# Side-chain requirements of a minibinder against a Desulfovibrio transcriptional regulator

The target is a helix-turn-helix transcriptional regulator from Desulfovibrio, possibly a single domain of the full protein. The binder is an 80-residue helical minibinder.

Target sequence: MIEVSPSHQLLSAAQIYKMFSISKTTFYRWIDEGFFEPGLRLGPNCVRWRASTVNAFIEKREKQTQLERYTC

Starting design: GNGGGADDDADDDARLDAFARRVYRYLPERGRYSRRRVRRMARRNEPSYIILARRIGSEERAVRIIADQIEAALRREDAR

The site on the target is largely helical. F20, W30, F35, F57 and I58 offer a hydrophobic surface, accompanied by polar S21, S23 and T26 and charged R29, E33, R61 and E62. T65, L67 and Y70 extend it toward the C terminus.

All structures and binding outcomes here are computed rather than measured. Each mutant is made from, and compared with, the best design so far, called the baseline.

## The central helix and its flanks

The first mutant is I50F+I56E. Both positions lie in binder helix 2, where I50 rests against target F20 and W30, and I56 grazes target L67, Y70 and T71. Carrying these swaps, the design is predicted to bind far more weakly than the baseline. It has no reliable placement on the target, so new contacts cannot be read. Phenylalanine may crowd the aromatic surface, or glutamate may bring charge too near nonpolar groups.

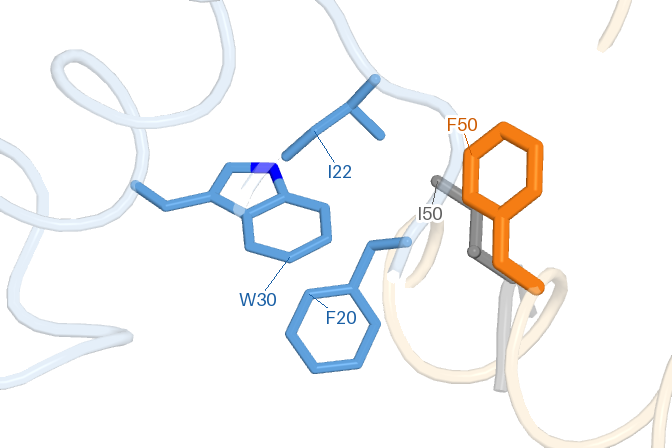
I50F near target F20, I22 and W30, overlaid on the baseline pose, with the old side chain gray, the new one orange and target residues blue. Dashes in these pictures mark polar contacts in a single prediction; only those that persist from model to model count as bonds in the text.

R54Y+R61W replaces two binder arginines. R54, in helix 2, touches target I2 and hydrogen-bonds to target S21; R61, in helix 3, bonds to the backbone of target Y70. Predicted binding falls sharply, and the bound arrangement becomes uncertain. Each swap trades a flexible cation for a bulky aromatic group, but their effects cannot be separated.

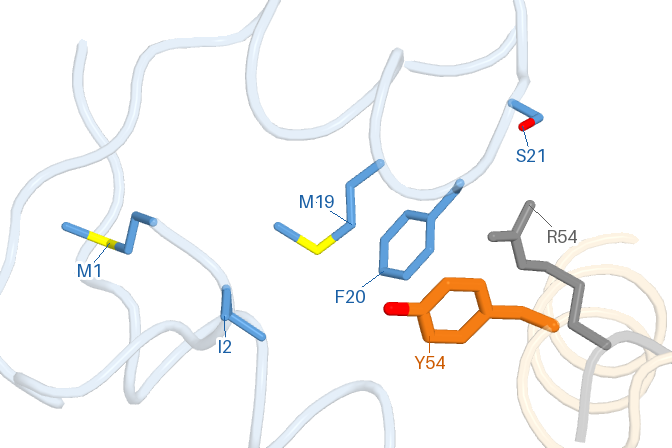
R54Y beside target I2, M19, F20 and S21.

In R15T+I65Y, the binder gives up a helix 1 arginine bonded to the backbone of target S21 and a helix 3 isoleucine lying against target Y70. When these swaps are applied, contact with the target is expected to weaken greatly. No dependable complex emerges. Threonine may be too short to reach the backbone, and tyrosine may fit poorly beside the target ring.

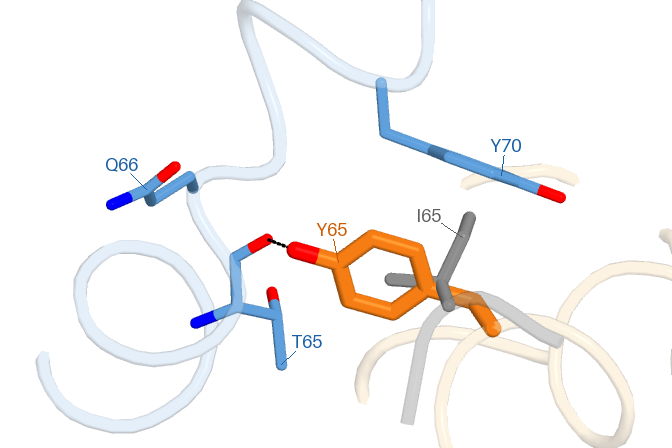
I65Y beside target T65, Q66 and Y70.

E46Y+S48P returns to helix 2. Binder E46 forms a salt bridge with target R29 and both touches and hydrogen-bonds to target W30, while binder S48 bonds to target R61. With the pair in place, modelled binding is far weaker than for the baseline, and the docking is unresolved. Loss of the charge pair is a plausible cause, as is proline's inability to donate a hydrogen bond.

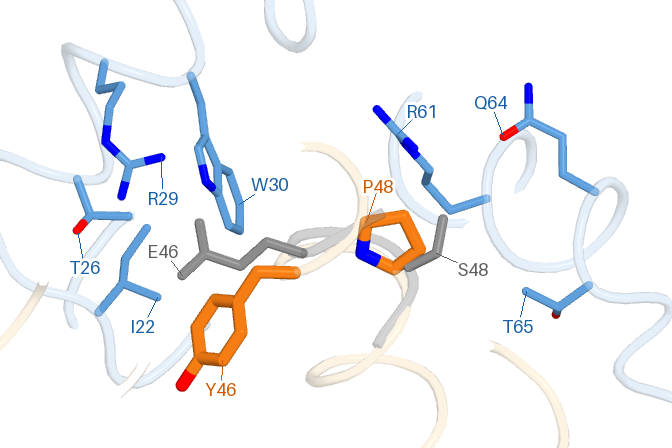
E46Y+S48P overlaid on the baseline pose, near target R29, W30, R61 and Q64.

R43W+R55P alters opposite ends of that helix. Binder R43 pairs with target E33, although it sits near the like charge of target R29; binder R55 pairs with target E62 and leans on target L67. Against the baseline, this mutant is predicted to be far weaker. Its contacts are unknown, but neither replacement can form a salt bridge, and proline may disrupt the helix.

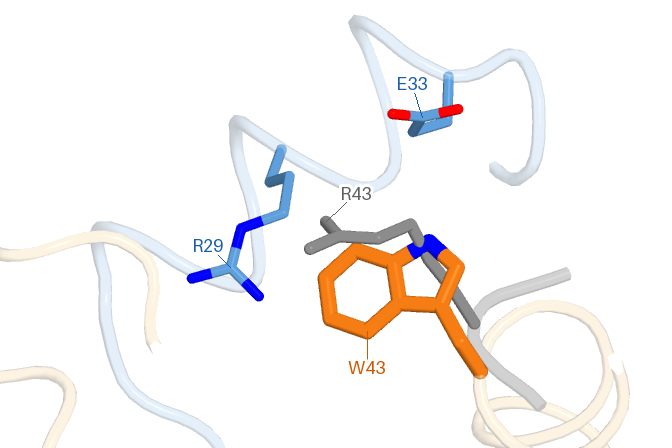
R43W beside target R29 and E33.

## Contacts around the hydrophobic surface

R61T changes only the helix 3 arginine that hydrogen-bonds to the backbone of target Y70. Carrying it, the binder is expected to be far weaker than the baseline. No convincing pose is found, which suggests that the arginine's reach, charge or hydrogen bonding matters here.

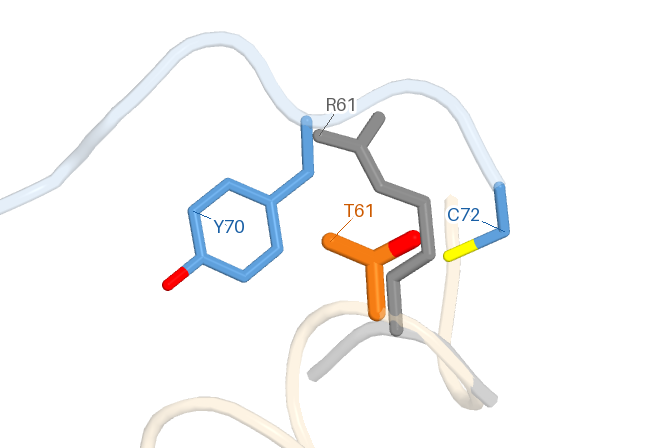
Binder swap R61T beside target Y70 and C72.

R61F puts a large nonpolar ring in place of the same partner of target Y70. Computed binding drops steeply, again without a settled pose. Since neither a small polar residue nor an aromatic one serves, the position seems to favor a long, positively charged side chain. The loss of this arginine could also account for the result of R54Y+R61W.

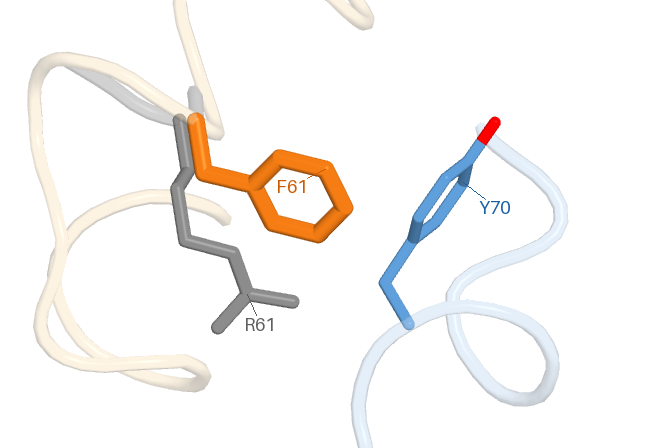
Binder swap R61F overlaid on the baseline pose, beside target Y70.

D9I+R44K involves binder D9 in helix 1, which touches and hydrogen-bonds to target T25, and binder R44 in helix 2, which lies against target F35 and bonds through its backbone to target R61. When the swaps are applied, predicted binding persists about unchanged, and the baseline is retained. Binder I9 only brushes target S23 and T25, K44 keeps just the contact with target F35, and binder L52 parts from target L67. The lost interactions appear to contribute little.

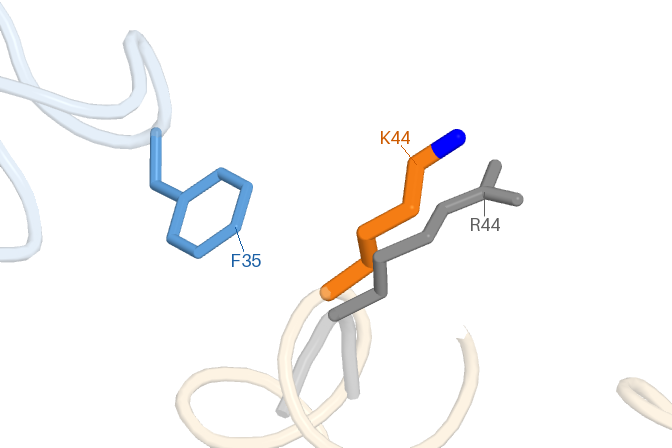
R44K beside target F35.

Q69K replaces a helix 3 glutamine that rests on target T65 and hydrogen-bonds to its backbone. With lysine in place, binding is computed to be far weaker than for the baseline. The binder cannot be placed with confidence. Lysine can also donate hydrogen bonds, so the shape or neutrality of the amide probably matters.

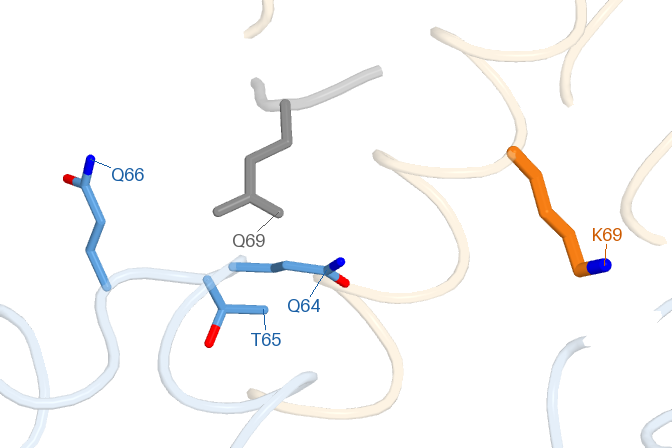
Q69K overlaid on the baseline pose, near target Q64, T65 and Q66.

## Along the target's C-terminal helix

S48E substitutes an acid for the helix 2 serine bonded to target R61. Relative to the baseline, the prediction is far weaker binding, with no well-defined complex. Glutamate might seem a natural partner for arginine, but it may be too long for this space, or too costly to strip of water.

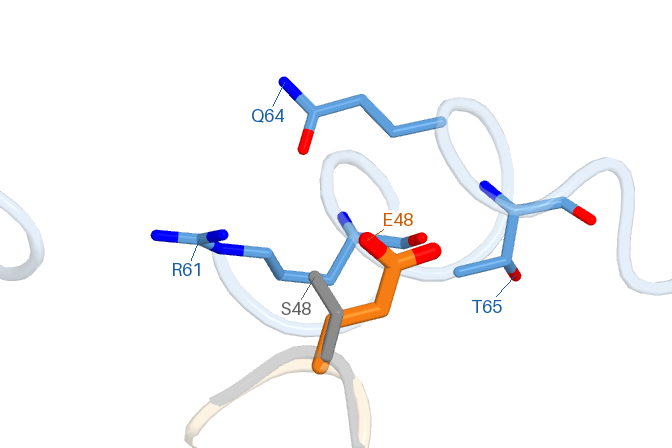
S48E overlaid on the baseline pose, near target R61, Q64 and T65.

R44Q+S48A changes two binder residues bonded to target R61, of which R44 also touches target F35. Carrying both swaps, the design is predicted to be a much weaker binder than the baseline, and its position is uncertain. Alanine lacks the serine hydroxyl, a likely cost, although the tolerance of lysine at binder position 44 need not extend to glutamine.

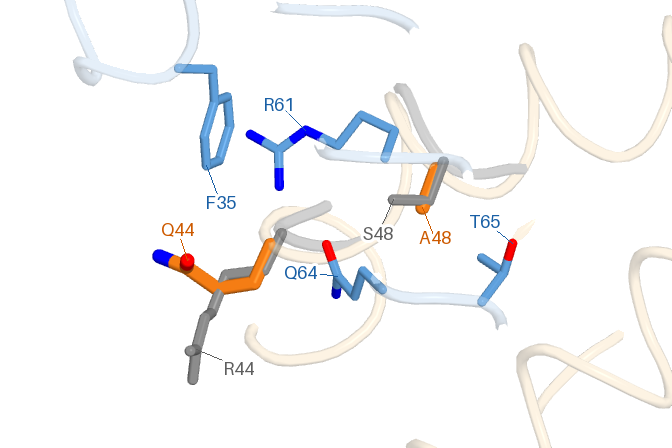
R44Q+S48A near target F35, R61, Q64 and T65.

S48W+L52S enlarges the serine facing target R61 and shrinks the helix 2 leucine that meets target L67. Modelled binding declines severely, leaving no trustworthy contacts to inspect. Tryptophan may obstruct the approach of the helices, while serine offers less nonpolar surface than leucine.

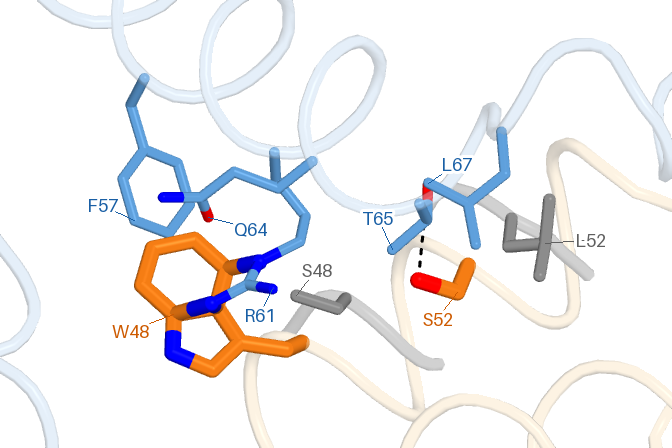
S48W+L52S near target F57, R61, Q64, T65 and L67.

D12N+I56W spans the site: binder D12, in helix 1, hydrogen-bonds to target S23 and T26, while binder I56 skims target L67, Y70 and T71. When this pair is applied, binding is expected to weaken. N12 bonds only to target S23, and W56 scarcely reaches target T65. Binder L52 and R55 leave target L67 to lie against target T65 and E62, respectively, and binder R44 loses its backbone bond to target R61. Either the lost charge or this repacking could be responsible.

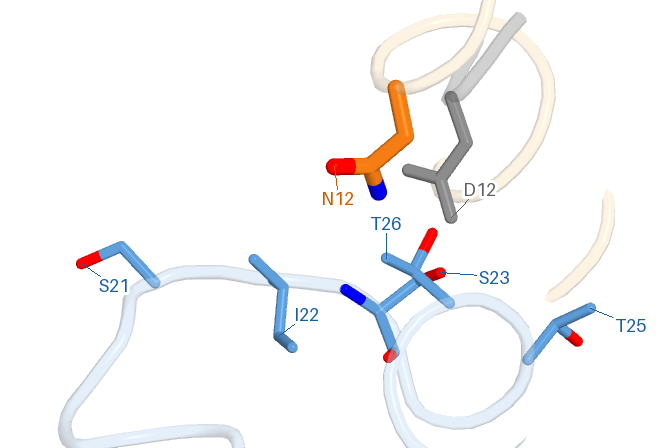
D12N near target S21, S23, T25 and T26.

G1S+I66M changes the binder's N-terminal glycine, which has no lasting target contact, and a helix 3 isoleucine that grazes target T65. With these swaps in place, predicted binding is stronger, and the mutant becomes the baseline. S1 likewise lacks a steady partner, and M66 still only grazes target T65, so these contacts do not explain the gain.

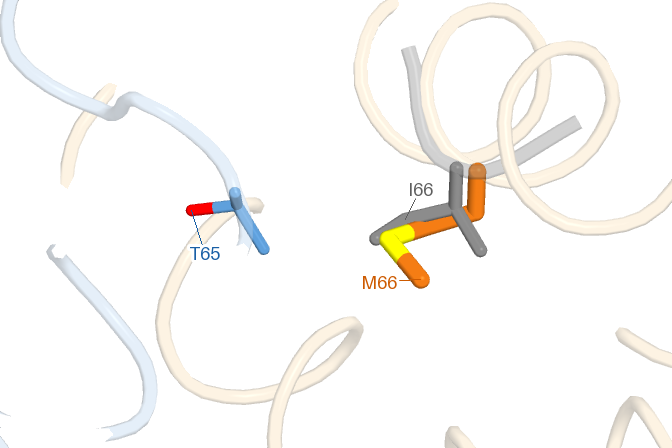
I66M beside target T65.

P47I+S48P shifts a proline one place along helix 2. Binder P47 nestles among target W30, F35, F57 and R61, and binder S48 bonds to that same arginine. Compared with the new baseline, the mutant is computed to bind far more weakly, with no secure pose. Isoleucine may not fit where the compact ring did, or the relocated proline may distort the helix.

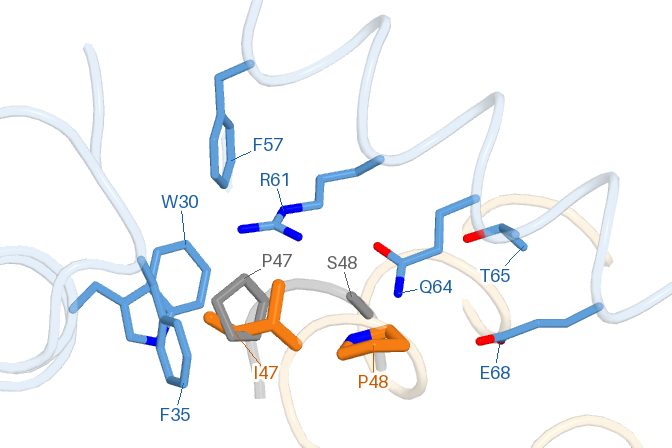
P47I+S48P near target W30, F35, F57, R61 and Q64.

S48N+I56L again changes the serine bonded to target R61, along with binder I56, which in this baseline rests on target Y70. Carrying the pair, the binder is predicted to be stronger than the baseline, and both swaps are kept. N48 hydrogen-bonds to target R61 and Q64 and touches target T65, while L56 lies against target L67 and Y70. Binder R61 regains its bond to the target Y70 backbone, absent in the preceding baseline, although binder D9, D12 and I51 lose contacts with target S23, I22 and E62, respectively. A neutral amide probably extends the polar network, and leucine's branching may improve packing, but neither swap is tested alone.

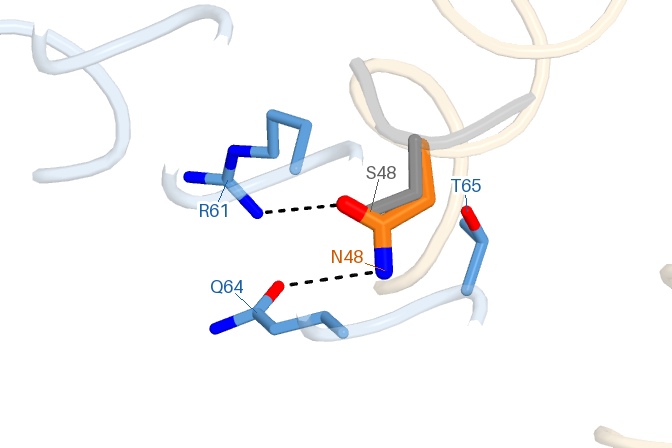
S48N beside target R61, Q64 and T65.

## The target's S21 loop and the helical faces

R54L replaces a helix 2 arginine that now touches target I2 and F20 and hydrogen-bonds to target S21 and the backbone of target M19. Predicted binding rises, and the swap joins the baseline. L54 retains only the contact with target F20. Leucine may suit this aromatic neighbor because it is cheaper to bury and immobilize than arginine, outweighing the lost hydrogen bonds.

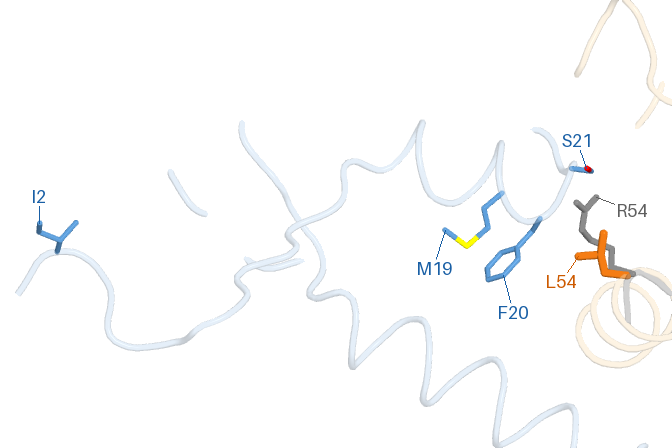
R54L beside target I2, M19, F20 and S21.

N48P+I65T removes the binder asparagine that engages target R61, Q64 and T65, together with the helix 3 isoleucine against target Y70. When both are applied, contact with the target is expected to weaken drastically. No reliable arrangement is obtained. Proline cannot reproduce the amide's hydrogen bonds, and threonine presumably covers the tyrosine less well.

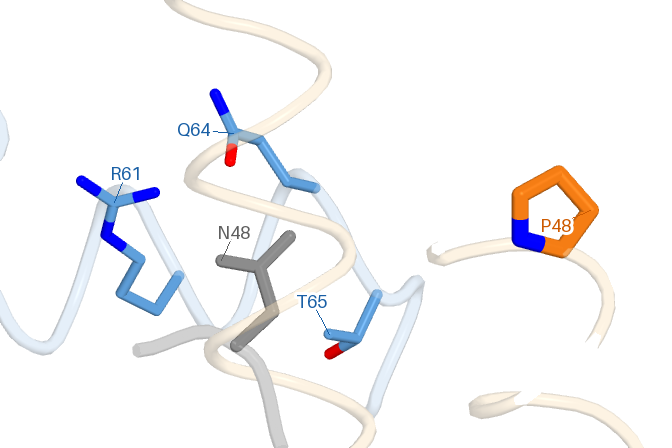
N48P overlaid on the baseline pose, near target R61, Q64 and T65.

D12N+E46R replaces two binder acids that now form salt bridges with target R29. D12 also touches and hydrogen-bonds to target S23 and T26, as E46 does with target W30. With these swaps in place, modelled binding is weaker than for the baseline. N12 and R46 each bond to target T26, but their contacts with target S23, R29 and W30 are gone. Leaving target R29 without these acids, and adding a cation nearby, is the likely cost.

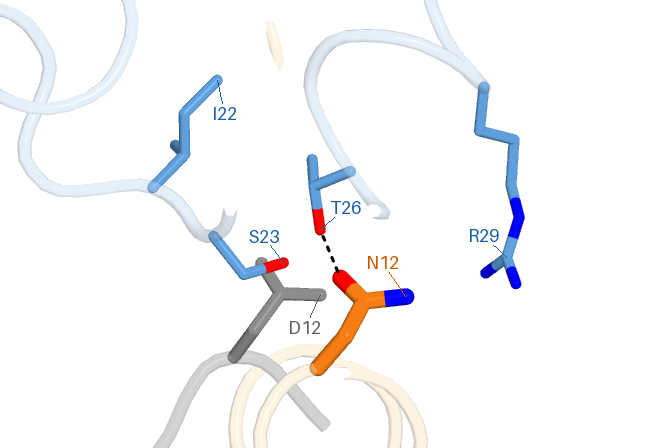
D12N near target I22, S23, T26 and R29.

## The interface as a whole

The best design carries G1S+S48N+R54L+I56L+I66M. It is predicted to bind far better than the starting design, through a confidently modelled interface.

Final design: SNGGGADDDADDDARLDAFARRVYRYLPERGRYSRRRVRRMARRNEPNYIILALRLGSEERAVRIMADQIEAALRREDAR

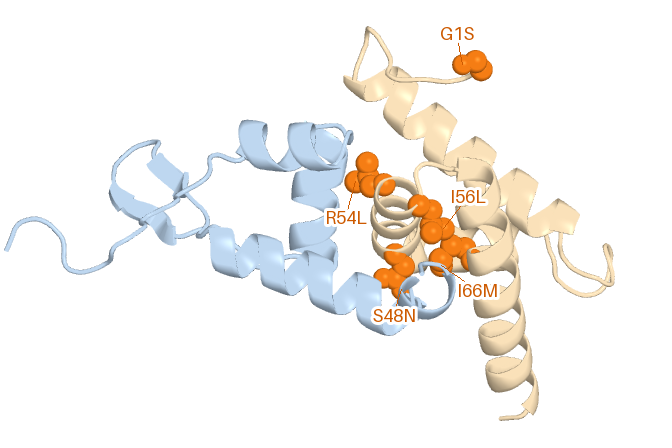
The final complex, with the target pale blue, the binder pale orange and side chains that differ from the start as orange spheres.

The predictions favor a binder whose helix 2 presents compact nonpolar side chains: P47, I50, I51 and L54 on the surface around target F20, W30 and F57, and L52 and L56 toward target L67. At binder position 48 they favor a small, neutral hydrogen-bonding residue, with asparagine reaching target R61 and Q64.

Around this core, the favored design keeps acids at binder positions 12 and 46 for target R29, and arginines at 43 and 55 for target E33 and E62. Binder R15, R61 and Q69 bond to the target backbone, and binder I65 covers target Y70. Single swaps directly support binder L54, R61 and Q69; the other preferences rest on paired swaps or modelled contacts alone. Binder positions 9 and 44 appear more permissive.

The predictions argue against glutamate at binder position 48, threonine or phenylalanine at 61, and lysine at 69. With less certainty about the individual swaps, they also disfavor new prolines or bulky aromatic residues on the contact face of helix 2, and removal of the acids that face target R29.